# Variants of a minibinder against LgrE

The target is linear gramicidin dehydrogenase LgrE, from Bacillota.

Target sequence: MILFCLPYAGGSSAAYYEWKKYLHTSIELIPIELKGRGKRIGEIYYESLEEAIEDIFFNIKDKIISNDYAIYGHSMGSLLSYELYYKIEQMGMKKPRHIFFSGYRAPNIMRQKENIHTLPDYDFMKKVMDLGGTPEELMKSQELLEIFIPIIRNDFKILEKYKYRERKNKIECNVSILNGKQDDIKLEEILSWKNHVCKEFKFYNFEGNHFFINTNIENIINIINTTLVNKKYIERWESDVVQ

Starting binder sequence: MGIPTQEELKSLNEDTLVDFLFSKESGFPIEIYKLPSGKYVVFVYLPKVGPMVSAASVVSKEKLEKLKEIYEEYAGTIESAVEGFKKALKLFKE

This is the structural model for those sequences.
Amino acid sequence: MILFCLPYAGGSSAAYYEWKKYLHTSIELIPIELKGRGKRIGEIYYESLEEAIEDIFFNIKDKIISNDYAIYGHSMGSLLSYELYYKIEQMGMKKPRHIFFSGYRAPNIMRQKENIHTLPDYDFMKKVMDLGGTPEELMKSQELLEIFIPIIRNDFKILEKYKYRERKNKIECNVSILNGKQDDIKLEEILSWKNHVCKEFKFYNFEGNHFFINTNIENIINIINTTLVNKKYIERWESDVVQ
Amino acid sequence: MGIPTQEELKSLNEDTLVDFLFSKESGFPIEIYKLPSGKYVVFVYLPKVGPMVSAASVVSKEKLEKLKEIYEEYAGTIESAVEGFKKALKLFKE
Repeated sequence: MILFCLPYAGGSSAAYYEWKKYLHTSIELIPIELKGRGKRIGEIYYESLEEAIEDIFFNIKDKIISNDYAIYGHSMGSLLSYELYYKIEQMGMKKPRHIFFSGYRAPNIMRQKENIHTLPDYDFMKKVMDLGGTPEELMKSQELLEIFIPIIRNDFKILEKYKYRERKNKIECNVSILNGKQDDIKLEEILSWKNHVCKEFKFYNFEGNHFFINTNIENIINIINTTLVNKKYIERWESDVVQ
Repeated sequence: MGIPTQEELKSLNEDTLVDFLFSKESGFPIEIYKLPSGKYVVFVYLPKVGPMVSAASVVSKEKLEKLKEIYEEYAGTIESAVEGFKKALKLFKE
């Protein structure tokens, strides 16, 4: 079983490196790196979310032919996971066994288009910091800001240019939704993911802000292990669902 | 000294990975790959802050050892790892 992981805006595949320590040995973790960061530094940034999906699909297509797999996406990675599912379906390839949508509202929820990616650097980063989890030390370091801002600005650009398109069919695999209680996502917005799925739907609510993924690693991994591995071996490690 | 070329990046795989430094306390991951030239490609990450911060550089063996010293000194907390990352960036510019 392969688990592909897709990062949040401005993030890297490194966000998932610690997960290997806790994942069941039957799960092969494959964090996906995006253009412009990590091992792909120096590659030209994406112009659109569709371009990102084409790139991700190209990088995973050979592995999904011969393997069962699941997808975990956090924040931007959830939207990428949603669109990647339909790209895989469009290409007539084997569907994932499960998708984990983490820290993102359902893709049909209309948002005011603020176009924050057009703001001057400091104003832009201030908006990004409102999501939480950013240390003030980062904002005081011009050197770090110069490296980081282009990456996250482009990720916000492709997110803000994304236009939701109504699909003819629902997601035909099991889905888990993960949410941070202190994130700025209304319960009805996160639960509207249910309207996009025709198979099993589970909801998990954690203590934490938008970056609850960083403070709940063991609990999240227990959910992944329980979901993807034979039930007989993990009956004792259930996570509690809050609401 | 500087950003790895696309050819150098494409050459990296499990066989060229010579070290991976990771602190349980702060993360502060450092991936180290050896090039045929005898130089190294290093990736430094700061994954336990909200937005991900990363940098890559081609370094000599001498700079690699200095990077490892920075890691040893600064990987103990998230706050010190931010300072360690800044020192790594300064090292890469030398």

All structures and binding effects here are computed predictions, with no experiments behind them.

## Round 1: F to Y at position 43, A to V at position 56

In the starting design, the first reference, binder F43 rests against target G38 and K39, while binder A56 grazes target I41. What happens when they become Y and V?

Predicted affinity falls, so neither mutation is kept. Y43 holds the same contacts and V56 settles against target I41, which leaves the decline unexplained.

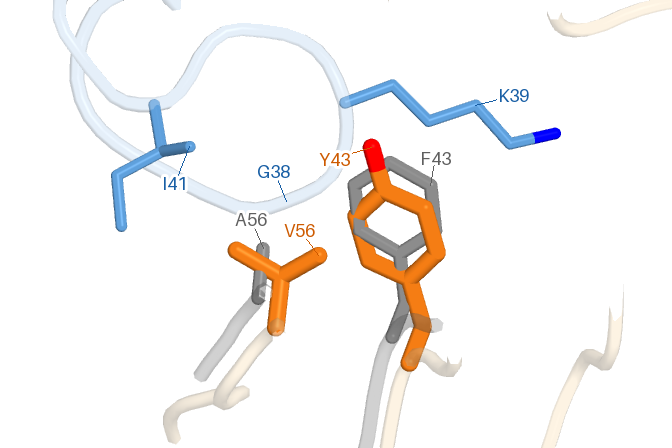
F to Y at position 43 and A to V at position 56 near target G38, K39 and I41, with old side chains gray, new ones orange and target residues blue. Only one of the repeated predictions is pictured each time, with dashes for its possible hydrogen bonds; the text follows the consensus of the predictions, so the two can differ.

## Round 2: G to F at position 50

Binder loop residue G50 forms backbone hydrogen bonds with target Y8 and G133. How does F fare in its place?

Predicted affinity rises sharply, and this variant becomes the reference. F50 touches target Y8, V128, L131, G133, I152 and F211, and its backbone bonds to G133 and T134. The ring probably fills a largely hydrophobic pocket that G leaves empty.

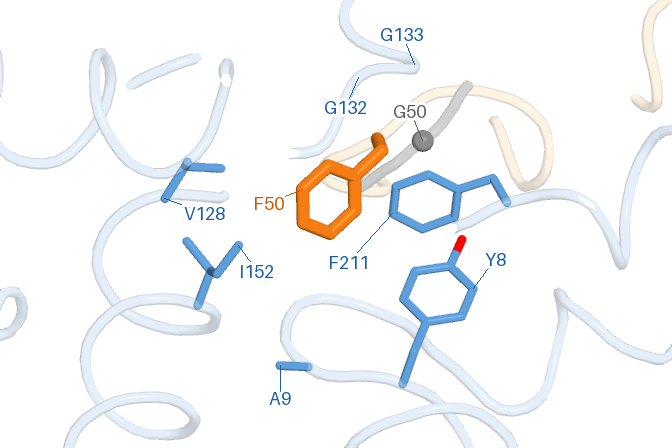
G to F at position 50, among target Y8, V128, I152 and F211.

## Round 3: F to I at position 50

Binder F50 sits in that pocket, between target Y8, V128 and their neighbors. What does the branched side chain of I do there?

The variant is predicted to bind worse, and F50 stays. I50 keeps the backbone bonds, but its packing extends only to target Y8 and F211. It seems too short to fill the pocket.

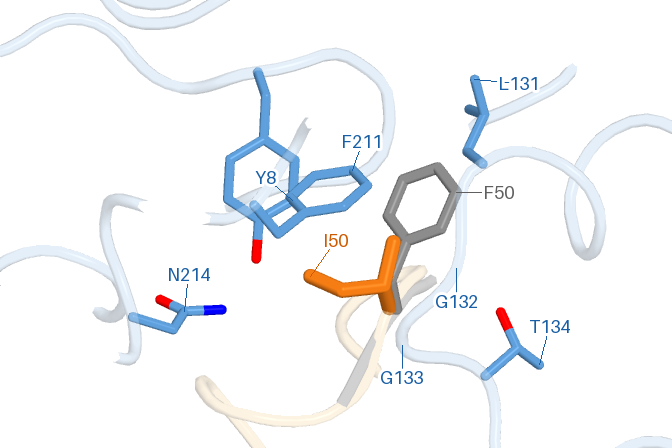
F to I at position 50, near target Y8, L131 and F211.

## Round 4: P to L at position 29

P29, on the binder's second strand, lies against target Y17. What follows from mutating it to L?

The design is predicted to bind better, so L29 joins the reference. It also meets target Y17, although binder E31 and Y45 lose touch with that ring. The gain may come from the backbone, since L generally suits a strand better than P.

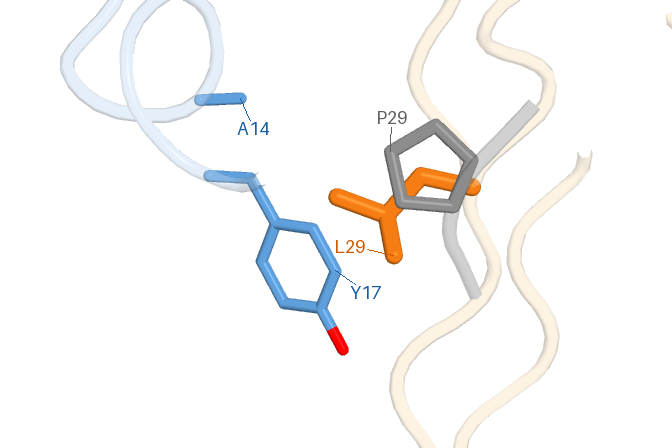
P to L at position 29, beside target A14 and Y17.

## Round 5: Y to R at position 45

Y45, on the binder's third strand, covers target A14 and G38. How does a positively charged R compare?

Predicted affinity falls steeply, and the reference stands. The complex cannot be modelled reliably, so the new contacts are unknown. A charge may be costly to bury against these small, uncharged residues.

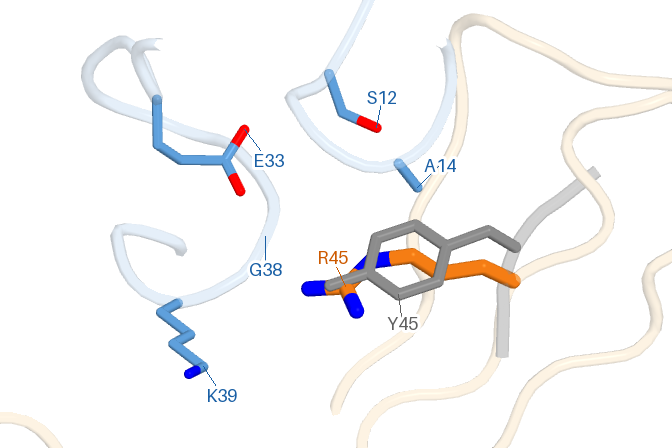
Y to R at position 45, with target A14, G38 and K39.

## Round 6: F to E at position 43, V to H at position 82

Binder F43 contacts target G38 and K39, and V82 in the binder's third helix contacts target E137. What is the effect of E and H at these sites?

This pair is predicted to bind much worse and is dropped. No dependable binding arrangement emerges. Losing nonpolar surface could matter at either site, but the two effects cannot be separated.

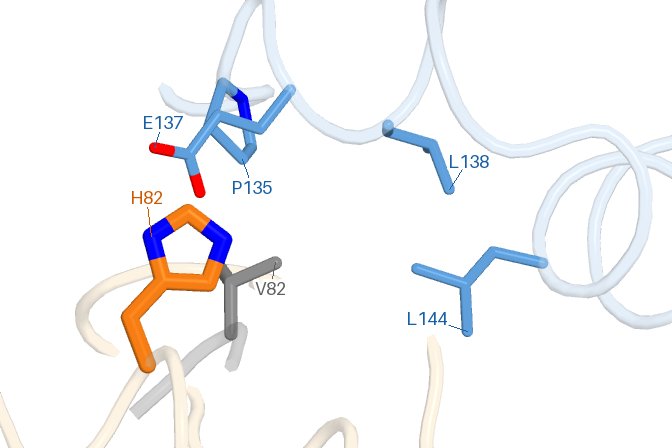
V to H at position 82, near target P135, E137 and L138.

## Round 7: A to L at position 55

A55, on the binder's fourth strand, has no consistent contact with the target. What does the longer L change?

Predicted affinity stays about level, and the reference keeps A55. L55 reaches target I147, while binder M52 loses its contacts with target G10, G11 and S12. Gains and losses may cancel.

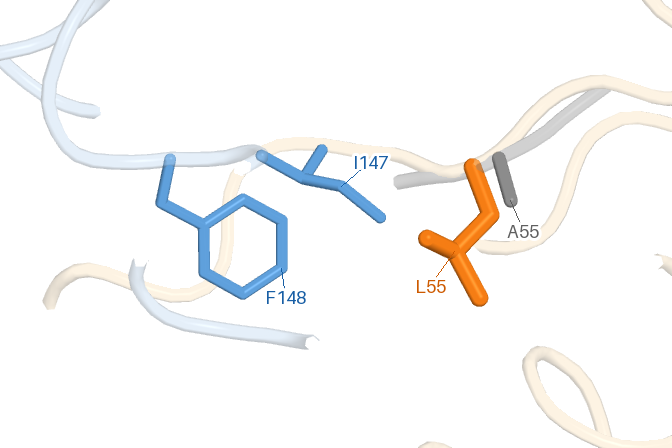
A to L at position 55, beside target I147 and F148.

## Round 8: P to I at position 51

Binder loop residue P51 nestles against target M125, F148 and I152. How does the design respond to I?

Predicted affinity falls a long way, so P51 remains. I51 touches target V128, F148 and I152, but binder P47, F50 and M52 each lose a backbone hydrogen bond to the target. The rigid P ring probably shapes the loop for those bonds.

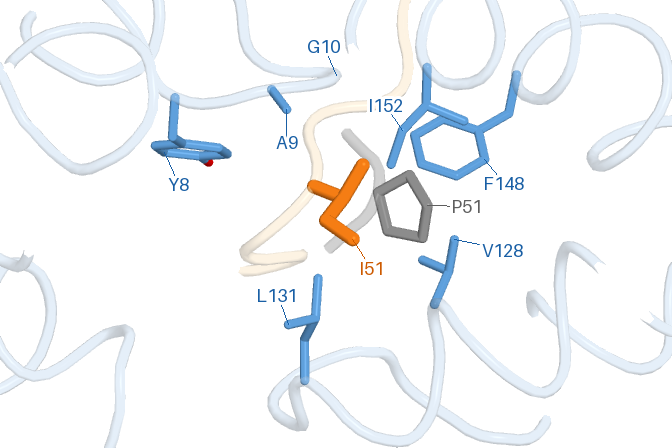
P to I at position 51, among target V128, F148 and I152.

## Round 9: Y to D at position 45, K to R at position 48

Binder Y45 lies over target A14 and G38, and binder K48 forms a salt bridge with target E18. What comes of making them D and R?

The variant is predicted to bind far worse and is set aside. R48 preserves the salt bridge, D45 touches only target A14, and the binder shifts on the target. A charge at position 45 is the likelier cause, though neither mutation is tested alone.

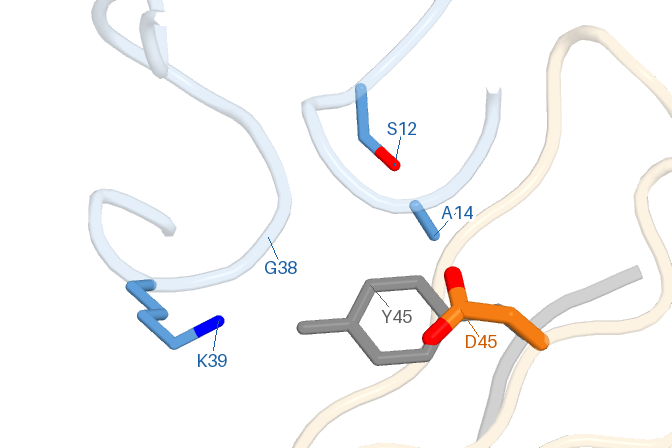
Y to D at position 45, near target S12, A14 and G38.

## Round 10: E to K at position 31

Binder E31 forms a salt bridge with target K39. What does reversing its charge do?

Predicted affinity falls, and E31 is retained. K31 finds no lasting partner, and binder Y33 loses its hydrogen bond and packing with target K39. Repulsion between the two positive charges is a plausible reason.

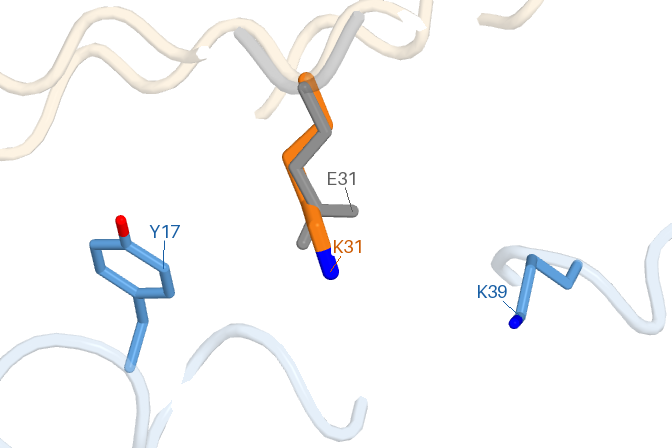
E to K at position 31, with target Y17 and K39.

## Round 11: V to F at position 49, F to A at position 85

Binder V49 touches target P135 and L138, while binder F85 leans on target L144. What if the first grows to F and the second shrinks to A?

The result is predicted to bind worse, leaving the reference unchanged. F49 keeps both contacts and adds a backbone bond to target Y8, but binder F50 loses its bond to target G133. A85 scarcely reaches target L144. Either a disturbed loop or thinner helix packing could be responsible.

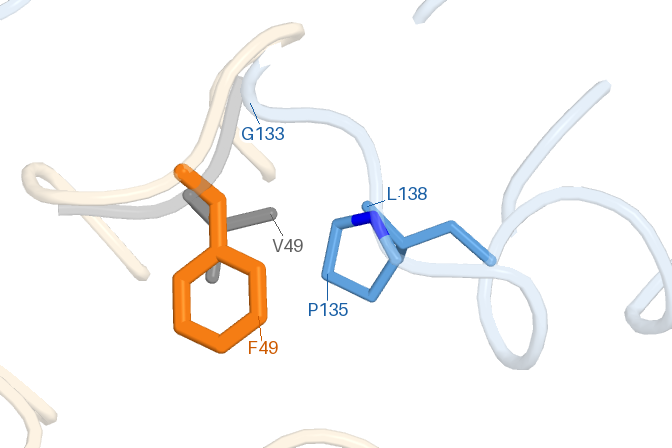
V to F at position 49, beside target G133, P135 and L138.

## Round 12: K to S at position 24

Binder loop residue K24 hydrogen bonds to target Y22. How does the shorter S perform?

Predicted affinity hardly moves, and the mutation is not adopted. S24 loses the bond and only brushes target E18. That bond probably adds little, perhaps because water can replace it.

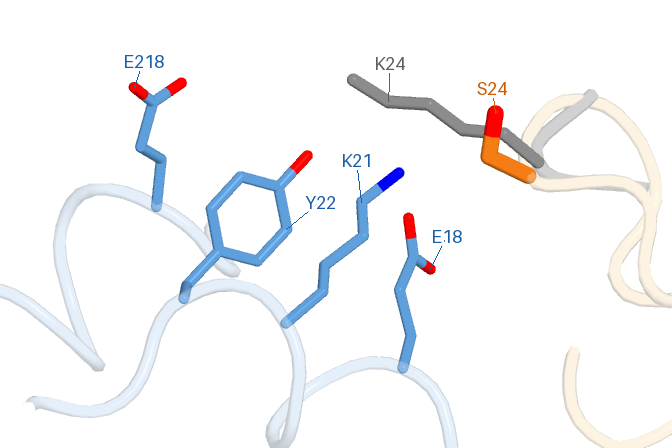
K to S at position 24, near target E18 and Y22.

## Round 13: Y to S at position 45

Binder Y45 spans target A14 and G38. What happens with a small, polar S instead?

The design is predicted to bind about as well, and Y45 stays in the reference. S45 makes only glancing contact with target A14. The ring therefore looks dispensable, which suggests that the R and D variants suffer from their charge.

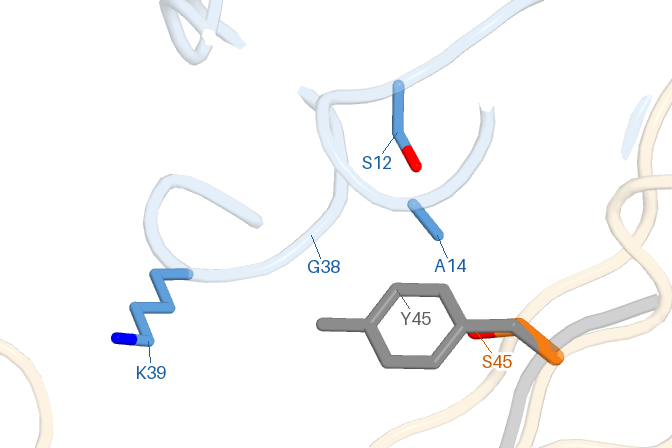
Y to S at position 45, with target S12, A14 and G38.

## Round 14: F to H at position 50

Binder F50 occupies the pocket that includes target Y8, V128, I152 and F211. How does the ring of H compare?

Predicted affinity falls markedly, so F50 is kept. H50 lies against target P135 and L138 instead, without the backbone bonds to G133 and T134. Its more polar ring is probably harder to bury in the pocket.

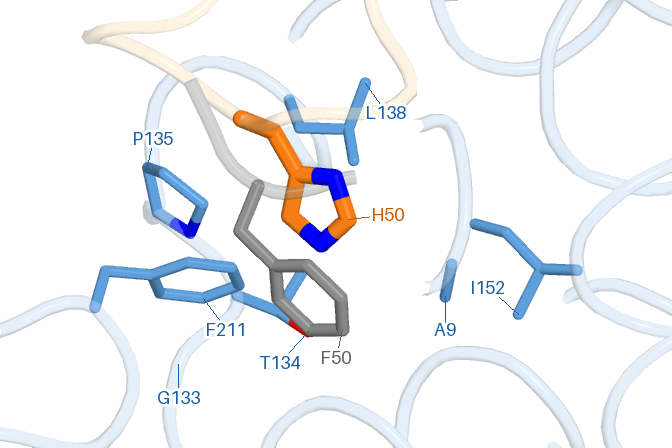
F to H at position 50, with target P135, L138, I152 and F211.

## Round 15: A to L at position 55, F to M at position 85

Binder A55 lacks a regular target partner, and binder F85 meets target L144. What do L and M do together at these positions?

Predicted affinity rises, and both mutations enter the reference. L55 contacts target I147 and M85 stays on L144, while binder L9, A56 and V82 gain contacts with target K39, I41 and L138, respectively. Since L55 alone makes little difference, the flexible M85, alone or together with L55, may let the binder settle more closely.

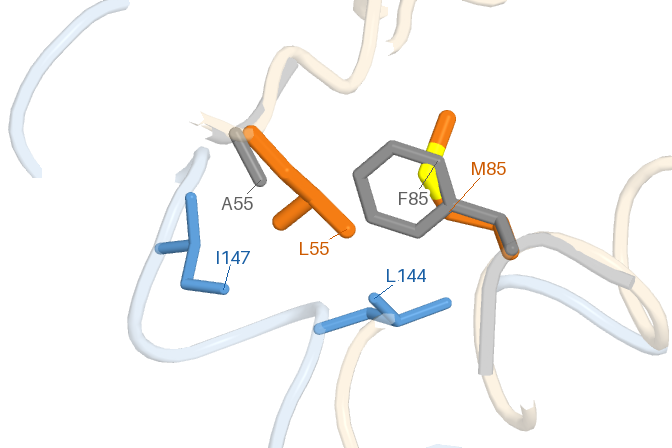
A to L at position 55 and F to M at position 85, beside target L144 and I147.

## Round 16: F to Y at position 20, L to I at position 29

Binder F20 and L29 both press against target Y17. What results from swapping them for Y and I?

Predicted affinity is essentially unchanged, and the reference holds. I29 still meets target Y17, whereas Y20 only skims it. Binder Y45 gains contact with that ring as binder F22 loses it, so the changes may balance.

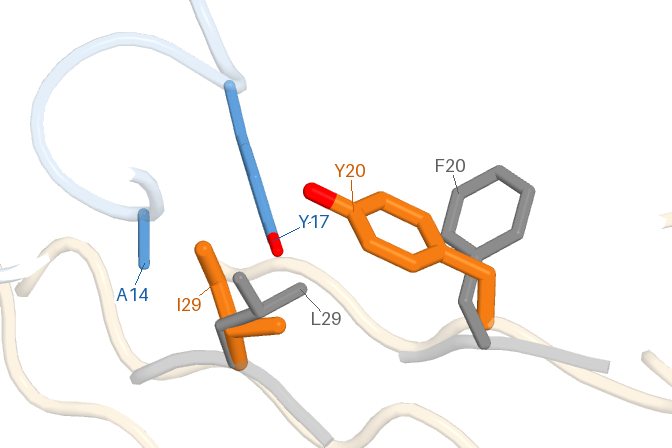
F to Y at position 20 and L to I at position 29, near target A14 and Y17.

## The design with L29, F50, L55 and M85

The best design overall is the reference from round 15, which is predicted to bind far better than the start. It carries P to L at position 29, G to F at position 50, A to L at position 55 and F to M at position 85.

Final binder sequence: MGIPTQEELKSLNEDTLVDFLFSKESGFLIEIYKLPSGKYVVFVYLPKVFPMVSLASVVSKEKLEKLKEIYEEYAGTIESAVEGMKKALKLFKE

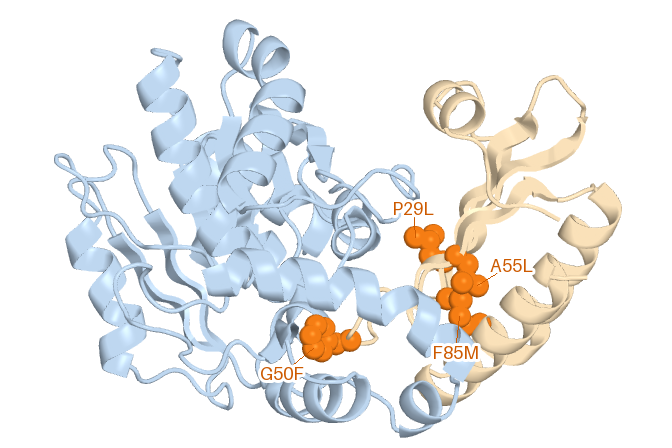
The whole final complex, with the target pale blue, the binder pale orange and side chains that differ from the start as orange spheres.

## What this target wants from a binder

The predictions most strongly favor a binder loop that places F50 in the pocket formed by target Y8, V128, L131, I152 and F211. A large, nonpolar ring does better there than I, and far better than G or H. Beside it, P51 is preferred against target F148 and I152, apparently because it supports the loop's backbone hydrogen bonds.

Elsewhere, the predictions favor nonpolar binder side chains: L over P at position 29 against target Y17, and L55 paired with M85 against target I147 and L144. Near target K39, binder position 31 does better with E than with K. Binder position 45 accepts an uncharged Y or S, and position 24 tolerates S.

The changes to avoid are a smaller or polar side chain at binder position 50, I at 51, a positive charge at 31 and probably either charge at 45. Predicted affinity also falls with the binder pairs Y43 and V56, E43 and H82, and F49 and A85, although no single member of those pairs can be blamed.